Mutations in a minibinder against a Flavobacterium lipocalin

A phenylalanine on a strand of the target, a lipocalin family protein from Flavobacterium sp., lay beneath the first helix of a 69-residue minibinder. It belonged to a hydrophobic patch bordered by charged and polar side chains. All structures and binding effects described here were computed, and none was measured in an experiment.

Target sequence: MKTIILVSLFFLQFQTSDLVGKWSFSKFEPSKNLDNESKAIASNAFSKFSFEFRNDATYDMNKSRKKESGTWKTEAGFIVTTNSDGFTDKIKFIQKHKDTLRLEIEAGDFIVFNRAQ

Starting binder sequence: SEKRRQIFFVFYLFLKFVYGNELSDEKIAEVVEKALDIIAANDLTVEEMVQVKENLGEEADEEAERARQ

In silico complex, binder last:
Amino acid sequence: MKTIILVSLFFLQFQTSDLVGKWSFSKFEPSKNLDNESKAIASNAFSKFSFEFRNDATYDMNKSRKKESGTWKTEAGFIVTTNSDGFTDKIKFIQKHKDTLRLEIEAGDFIVFNRAQ
Amino acid sequence: SEKRRQIFFVFYLFLKFVYGNELSDEKIAEVVEKALDIIAANDLTVEEMVQVKENLGEEADEEAERARQ
């Protein structure tokens, strides 16, 4: 029992290590073609998004006008957060490279983040 | 109109990401539709639409506070 639990915790930590760090907005990848005005509004809206995931399973997010903190974990390609108010969110992510993180808002619509230096 | 639908799409995704864990999709859509009515009545510039987005955030904060109890 203890050996299985320890291996599972180690395995989870290894799988989440690429998410640990600070992330800042890079671009919005919409599923639909948008005219230039709509693209500009979208870029302005998302441009101040940033967040940090930590090794101790805590996080902070700056969602433009709203700051949020709590705990995070991963489940099969999803980031699962529980904020300090008790709300849980499940965010699909794609990470092809350790320094780029794509978060899905709706099916096919992504906000892309780069690892902040 | 196509313009209205694109702005709805952008505002909806913005609120979904910010408030999706606190507000229902229906409440988010309701808040966005109010903002679009203002935009439609006034033929706003991009900068003015950014200001409407900030007002959208205030409305969404109020709805989220109501959802907390």

Round 1 paired G20P, at a loop glycine with no lasting target contact, with V50I, at a third-helix valine resting on target N44. Predicted binding was improved, and both mutations were kept. P20 met target D89, I50 stayed on N44, and the backbone of binder V18 gained a hydrogen bond to target K66. Proline may have stiffened the loop, although this round could not separate the two mutations.

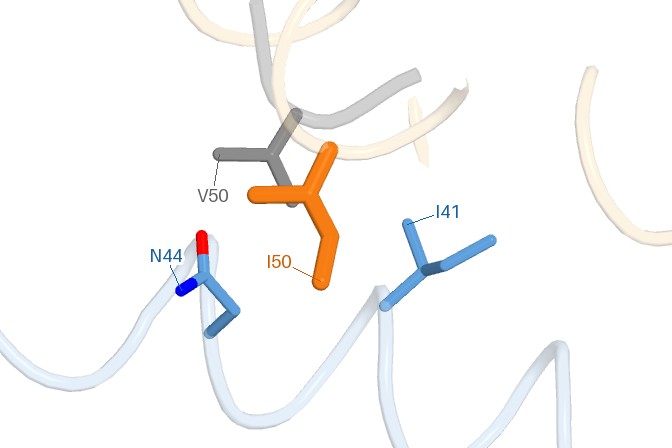
V50I beside target I41 and N44, with the old side chain gray, the new one orange and target residues blue. In every panel, a dashed line is a polar contact in that particular model; the text follows the consensus of the predictions, so the two can differ.

Round 2 made E48Q, at a third-helix glutamate outside the interface. The mutation was predicted to be neutral and was dropped. Glutamine also stayed clear of the target, so the charge here probably mattered little.

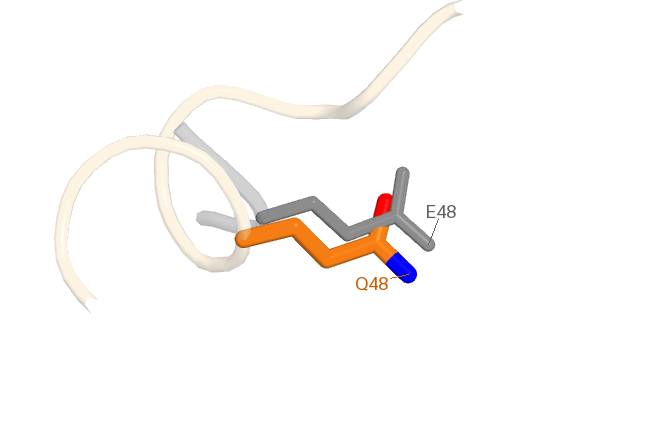
E48Q, with no target residue near enough to draw.

In round 3, E65K reversed the charge of another third-helix glutamate lacking a regular partner. Predicted binding was unchanged, and E65 remained. The lysine found no partner either. New contacts elsewhere, including salt bridges from binder E54 and E58 to target R65, brought no evident gain.

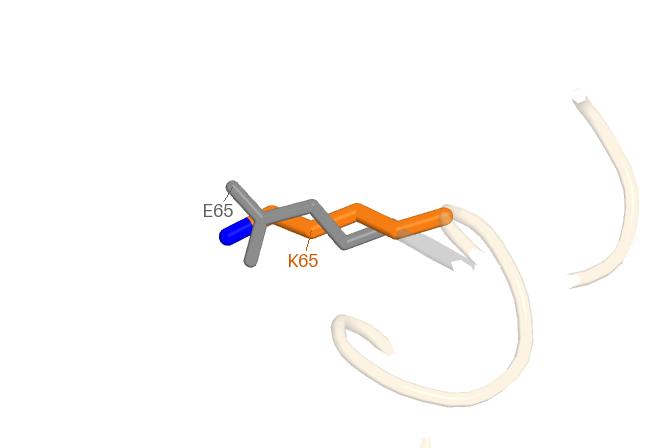
E65K, with no target residue in drawing range.

Round 4 tested K3R in the first helix, where lysine formed salt bridges with target D35 and E37. The variant was expected to bind about as well and was set aside. Arginine bridged only to E37, suggesting that either positive side chain suited this acidic edge.

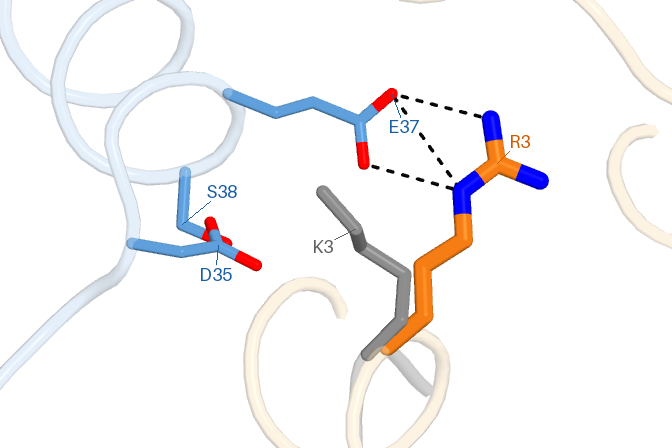
K3R near target D35, E37 and S38.

Round 5 introduced K53T in the third helix, replacing a lysine that hydrogen-bonded to target N44 and lay against A45. It was predicted to be neutral and was not retained. Threonine kept only the A45 contact, so the hydrogen bond appeared dispensable.

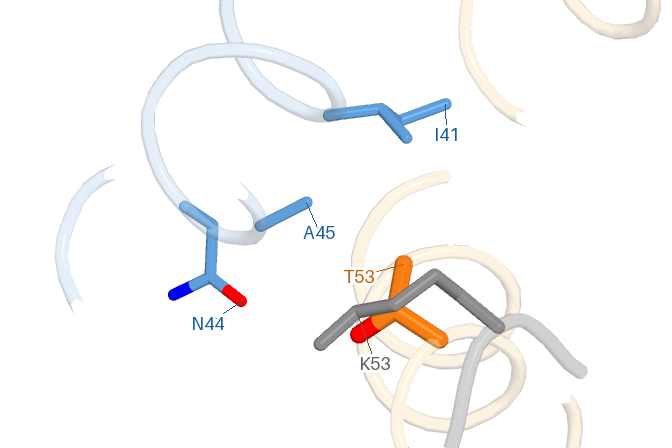
K53T with target I41, N44 and A45.

In round 6, V10L enlarged a first-helix side chain seated on I41 and A42 of the target's helix. The variant was predicted to bind worse, and valine stayed. Leucine additionally reached target F28 and S38, but binder F11 lost target I41 and binder K16 lost target I105. The extra bulk may have lifted these neighbors away.

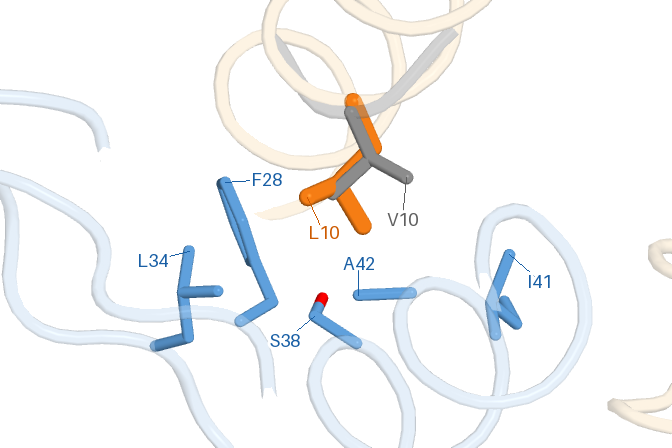
V10L among target F28, L34, S38, I41 and A42.

Round 7 made N21K, at a loop asparagine touching target F87. Predicted binding was unchanged, so N21 remained. Lysine lay against both F87 and T88, and binder E22 also reached F87, but these peripheral contacts apparently added little.

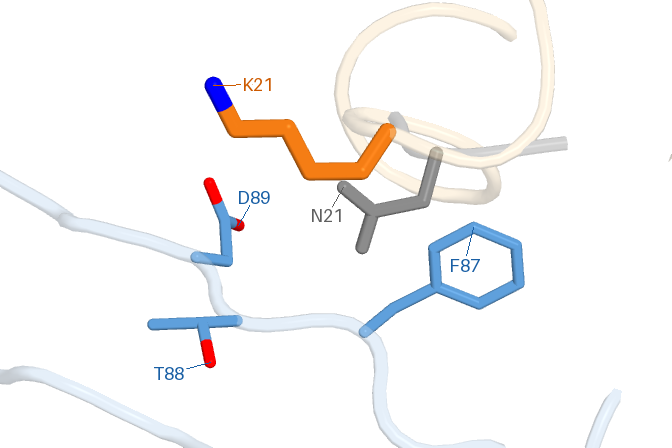
N21K beside target F87, T88 and D89.

Round 8 combined F14L and V46A. In the first helix, F14 sat against target A45, F46, F49 and S64, while V46 in the third touched target E37. The double mutant was expected to be a weaker binder and was discarded. L14 no longer reached S64, whereas A46 kept E37 and added a backbone hydrogen bond to it. Binder F11 and Y19 lost target I41 and K66, respectively. Smaller side chains may have loosened the fit, but either mutation could have been responsible.

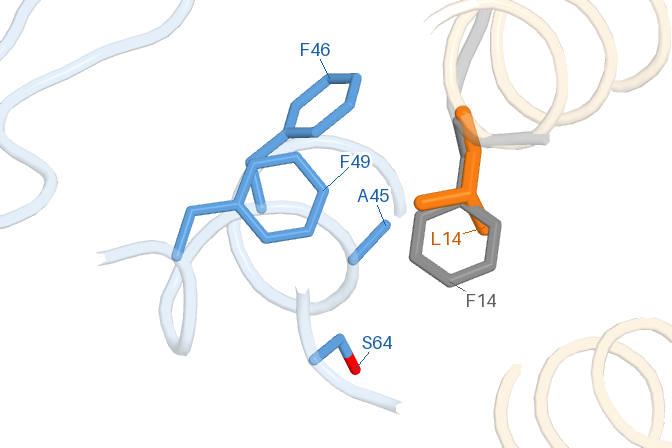
F14L with target A45, F46, F49 and S64.

In round 9, D61N removed the charge of a third-helix aspartate that formed a salt bridge with target R65. The variant was predicted to bind better and became the best design so far. Asparagine made no persistent target contact, so the contacts did not explain the gain. In general, an exposed salt bridge can be worth little because water competes for both charges.

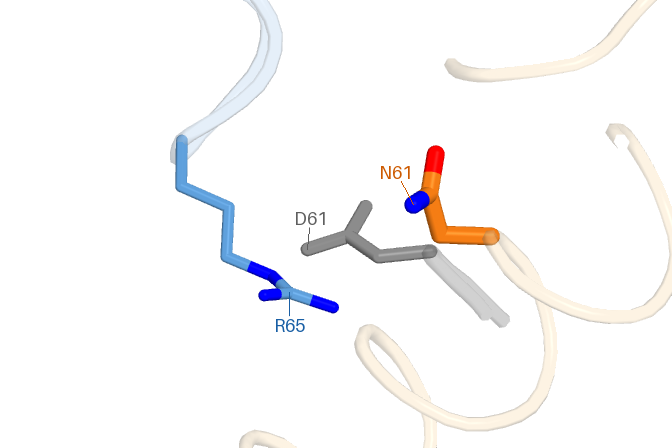
D61N near target R65.

Round 10 tested L13Y, at a first-helix leucine touching target F28, I105, E106 and D109. The mutation was predicted to be neutral and was left out. Tyrosine retained only I105 and E106, binder F9 lost target P30, K32 and L34, and binder N21 gained a hydrogen bond to target D89. These changes may have offset one another.

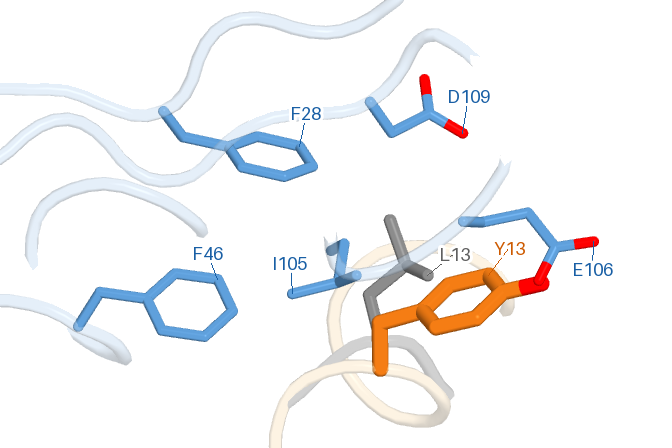
L13Y among target F28, F46, I105, E106 and D109.

Round 11 made E58A, shortening a third-helix glutamate that only grazed target R65. By the model, the variant was about as likely to bind, and E58 stayed. Alanine also just brushed R65, consistent with a marginal role for this side chain.

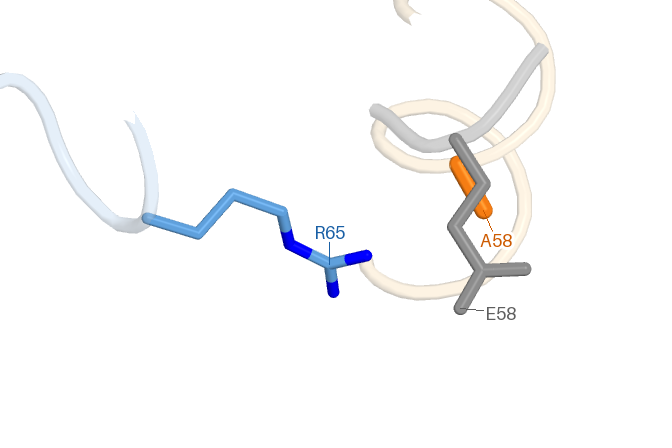
E58A beside target R65.

Round 12 introduced F14I alone, replacing the ring that lay on target A45, F46, F49 and S64. Predicted binding was reduced, and phenylalanine was retained. Isoleucine reached only A45 and F46, and binder F9 lost target F28. The shorter, branched side chain probably could not span this patch as the ring did, a reading that also fitted the leucine variant of round 8.

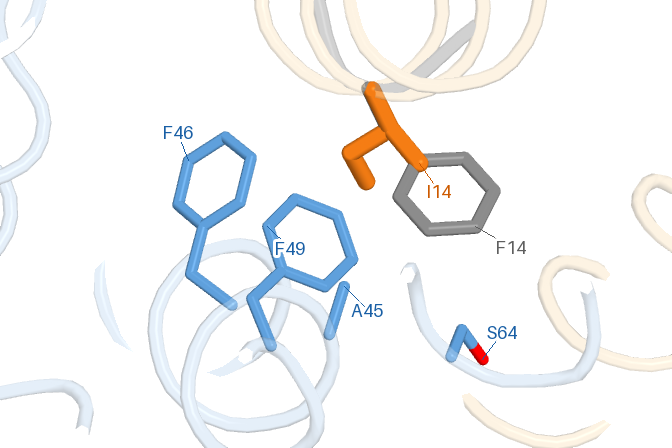
F14I with target A45, F46, F49 and S64.

In round 13, Q6E altered a first-helix glutamine that touched target L34 and hydrogen-bonded to S38 and the backbone of N33 and D35. It was predicted to be neutral and was not adopted. Glutamate lost the N33 bond and brought its negative charge close to that of D35. The surviving bonds to D35 and S38, with packing against L34 and S38, may have been enough.

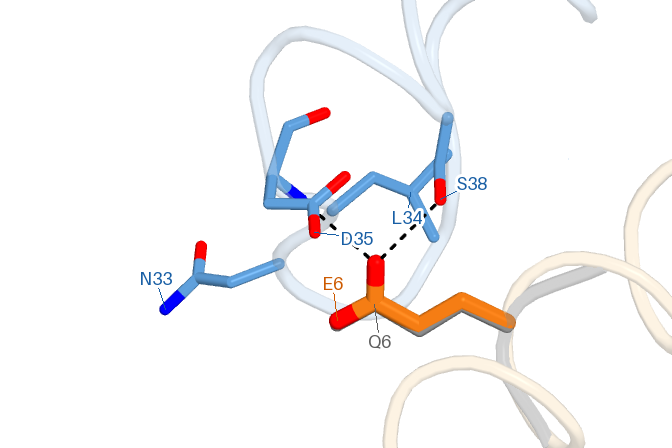
Q6E near target N33, L34, D35 and S38.

Round 14 made I50V, returning the isoleucine on target N44 to the starting valine. The variant was expected to be a stronger binder and was carried forward. V50 touched target N44 and A45, binder V46 shifted from target E37 to I41 and N44, and binder E54 hydrogen-bonded to target S64. Binder V10 and K53 lost their packing against target I41 and A45, respectively. The smaller residue may have let the third helix settle differently. This pointed to G20P as the source of the gain in round 1, although D61N had since changed the background.

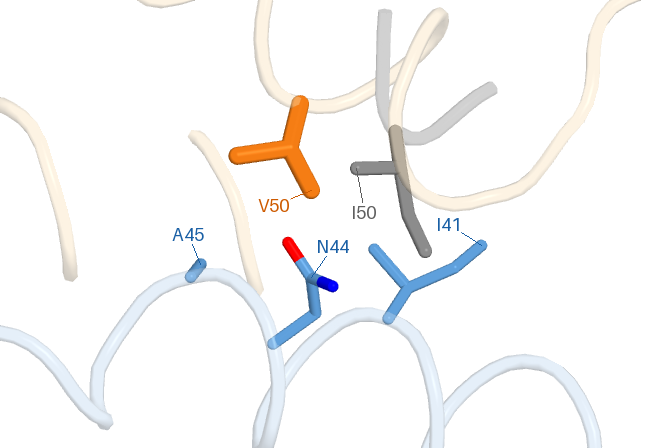
I50V beside target I41, N44 and A45.

Round 15 tested K53L, at a lysine that by then only skimmed target A45. The mutation was predicted to be beneficial and was kept. Leucine had no consistent target contact, but binder V10 regained target I41, binder V46 reached target A40, and binder N21 hydrogen-bonded to the backbone of target T88. The effect was probably indirect. Leucine favors helices more than threonine does, which might explain why K53T had been neutral, though that was tested in an earlier design.

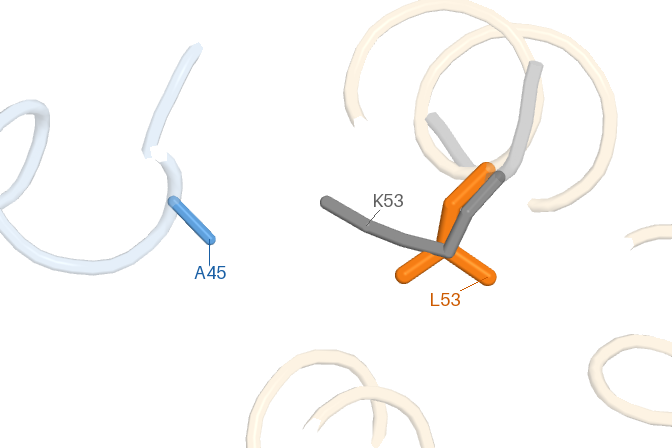
K53L near target A45.

In round 16, K16R replaced a first-helix lysine lying on target I105. Predicted binding was unchanged, and lysine stayed. Arginine formed a salt bridge with target E106 instead, while binder N21 and E22 lost target T88 and F87, respectively. The new bridge may merely have balanced those losses.

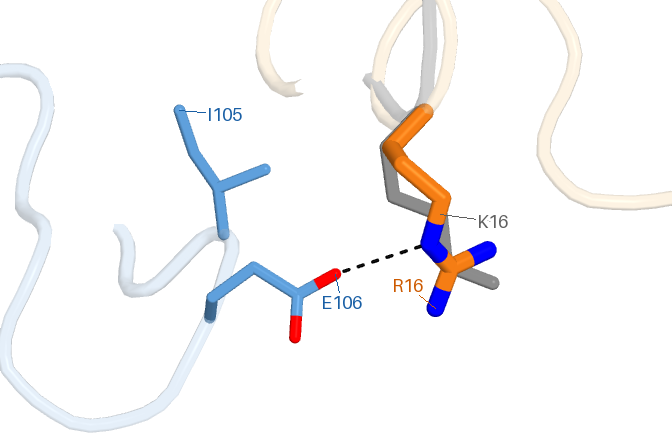
K16R with target I105 and E106.

The best design overall came from round 15 and carried G20P, K53L and D61N. It was predicted to bind far better than the starting design, and its interface was modelled with confidence.

Final binder sequence: SEKRRQIFFVFYLFLKFVYPNELSDEKIAEVVEKALDIIAANDLTVEEMVQVLENLGEEANEEAERARQ

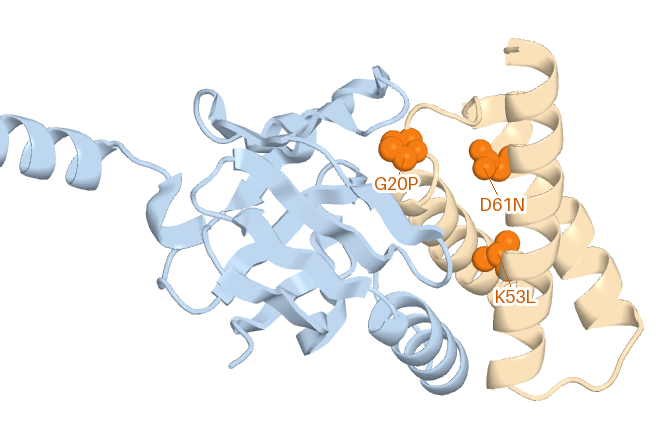
The final complex, with the target pale blue, the binder pale orange and side chains that differ from the start as orange spheres.

The predictions favored an interface carried by the hydrophobic face of the binder's first helix, with an aromatic ring at position 14 over target F46 and F49 and a compact valine at position 10 against target I41 and A42. Binder F9, L13, F17 and V18 completed that face, though only L13 among them was varied. Along its edge, a positive residue at position 3 and a hydrogen-bonding one at position 6 met the target around D35 to S38. Elsewhere in the binder, the predictions favored valine at 50, leucine at 53, asparagine at 61 and probably proline at 20. They argued against enlarging V10 to leucine or replacing F14 with a smaller aliphatic residue, and showed no net gain from added salt bridges at the rim.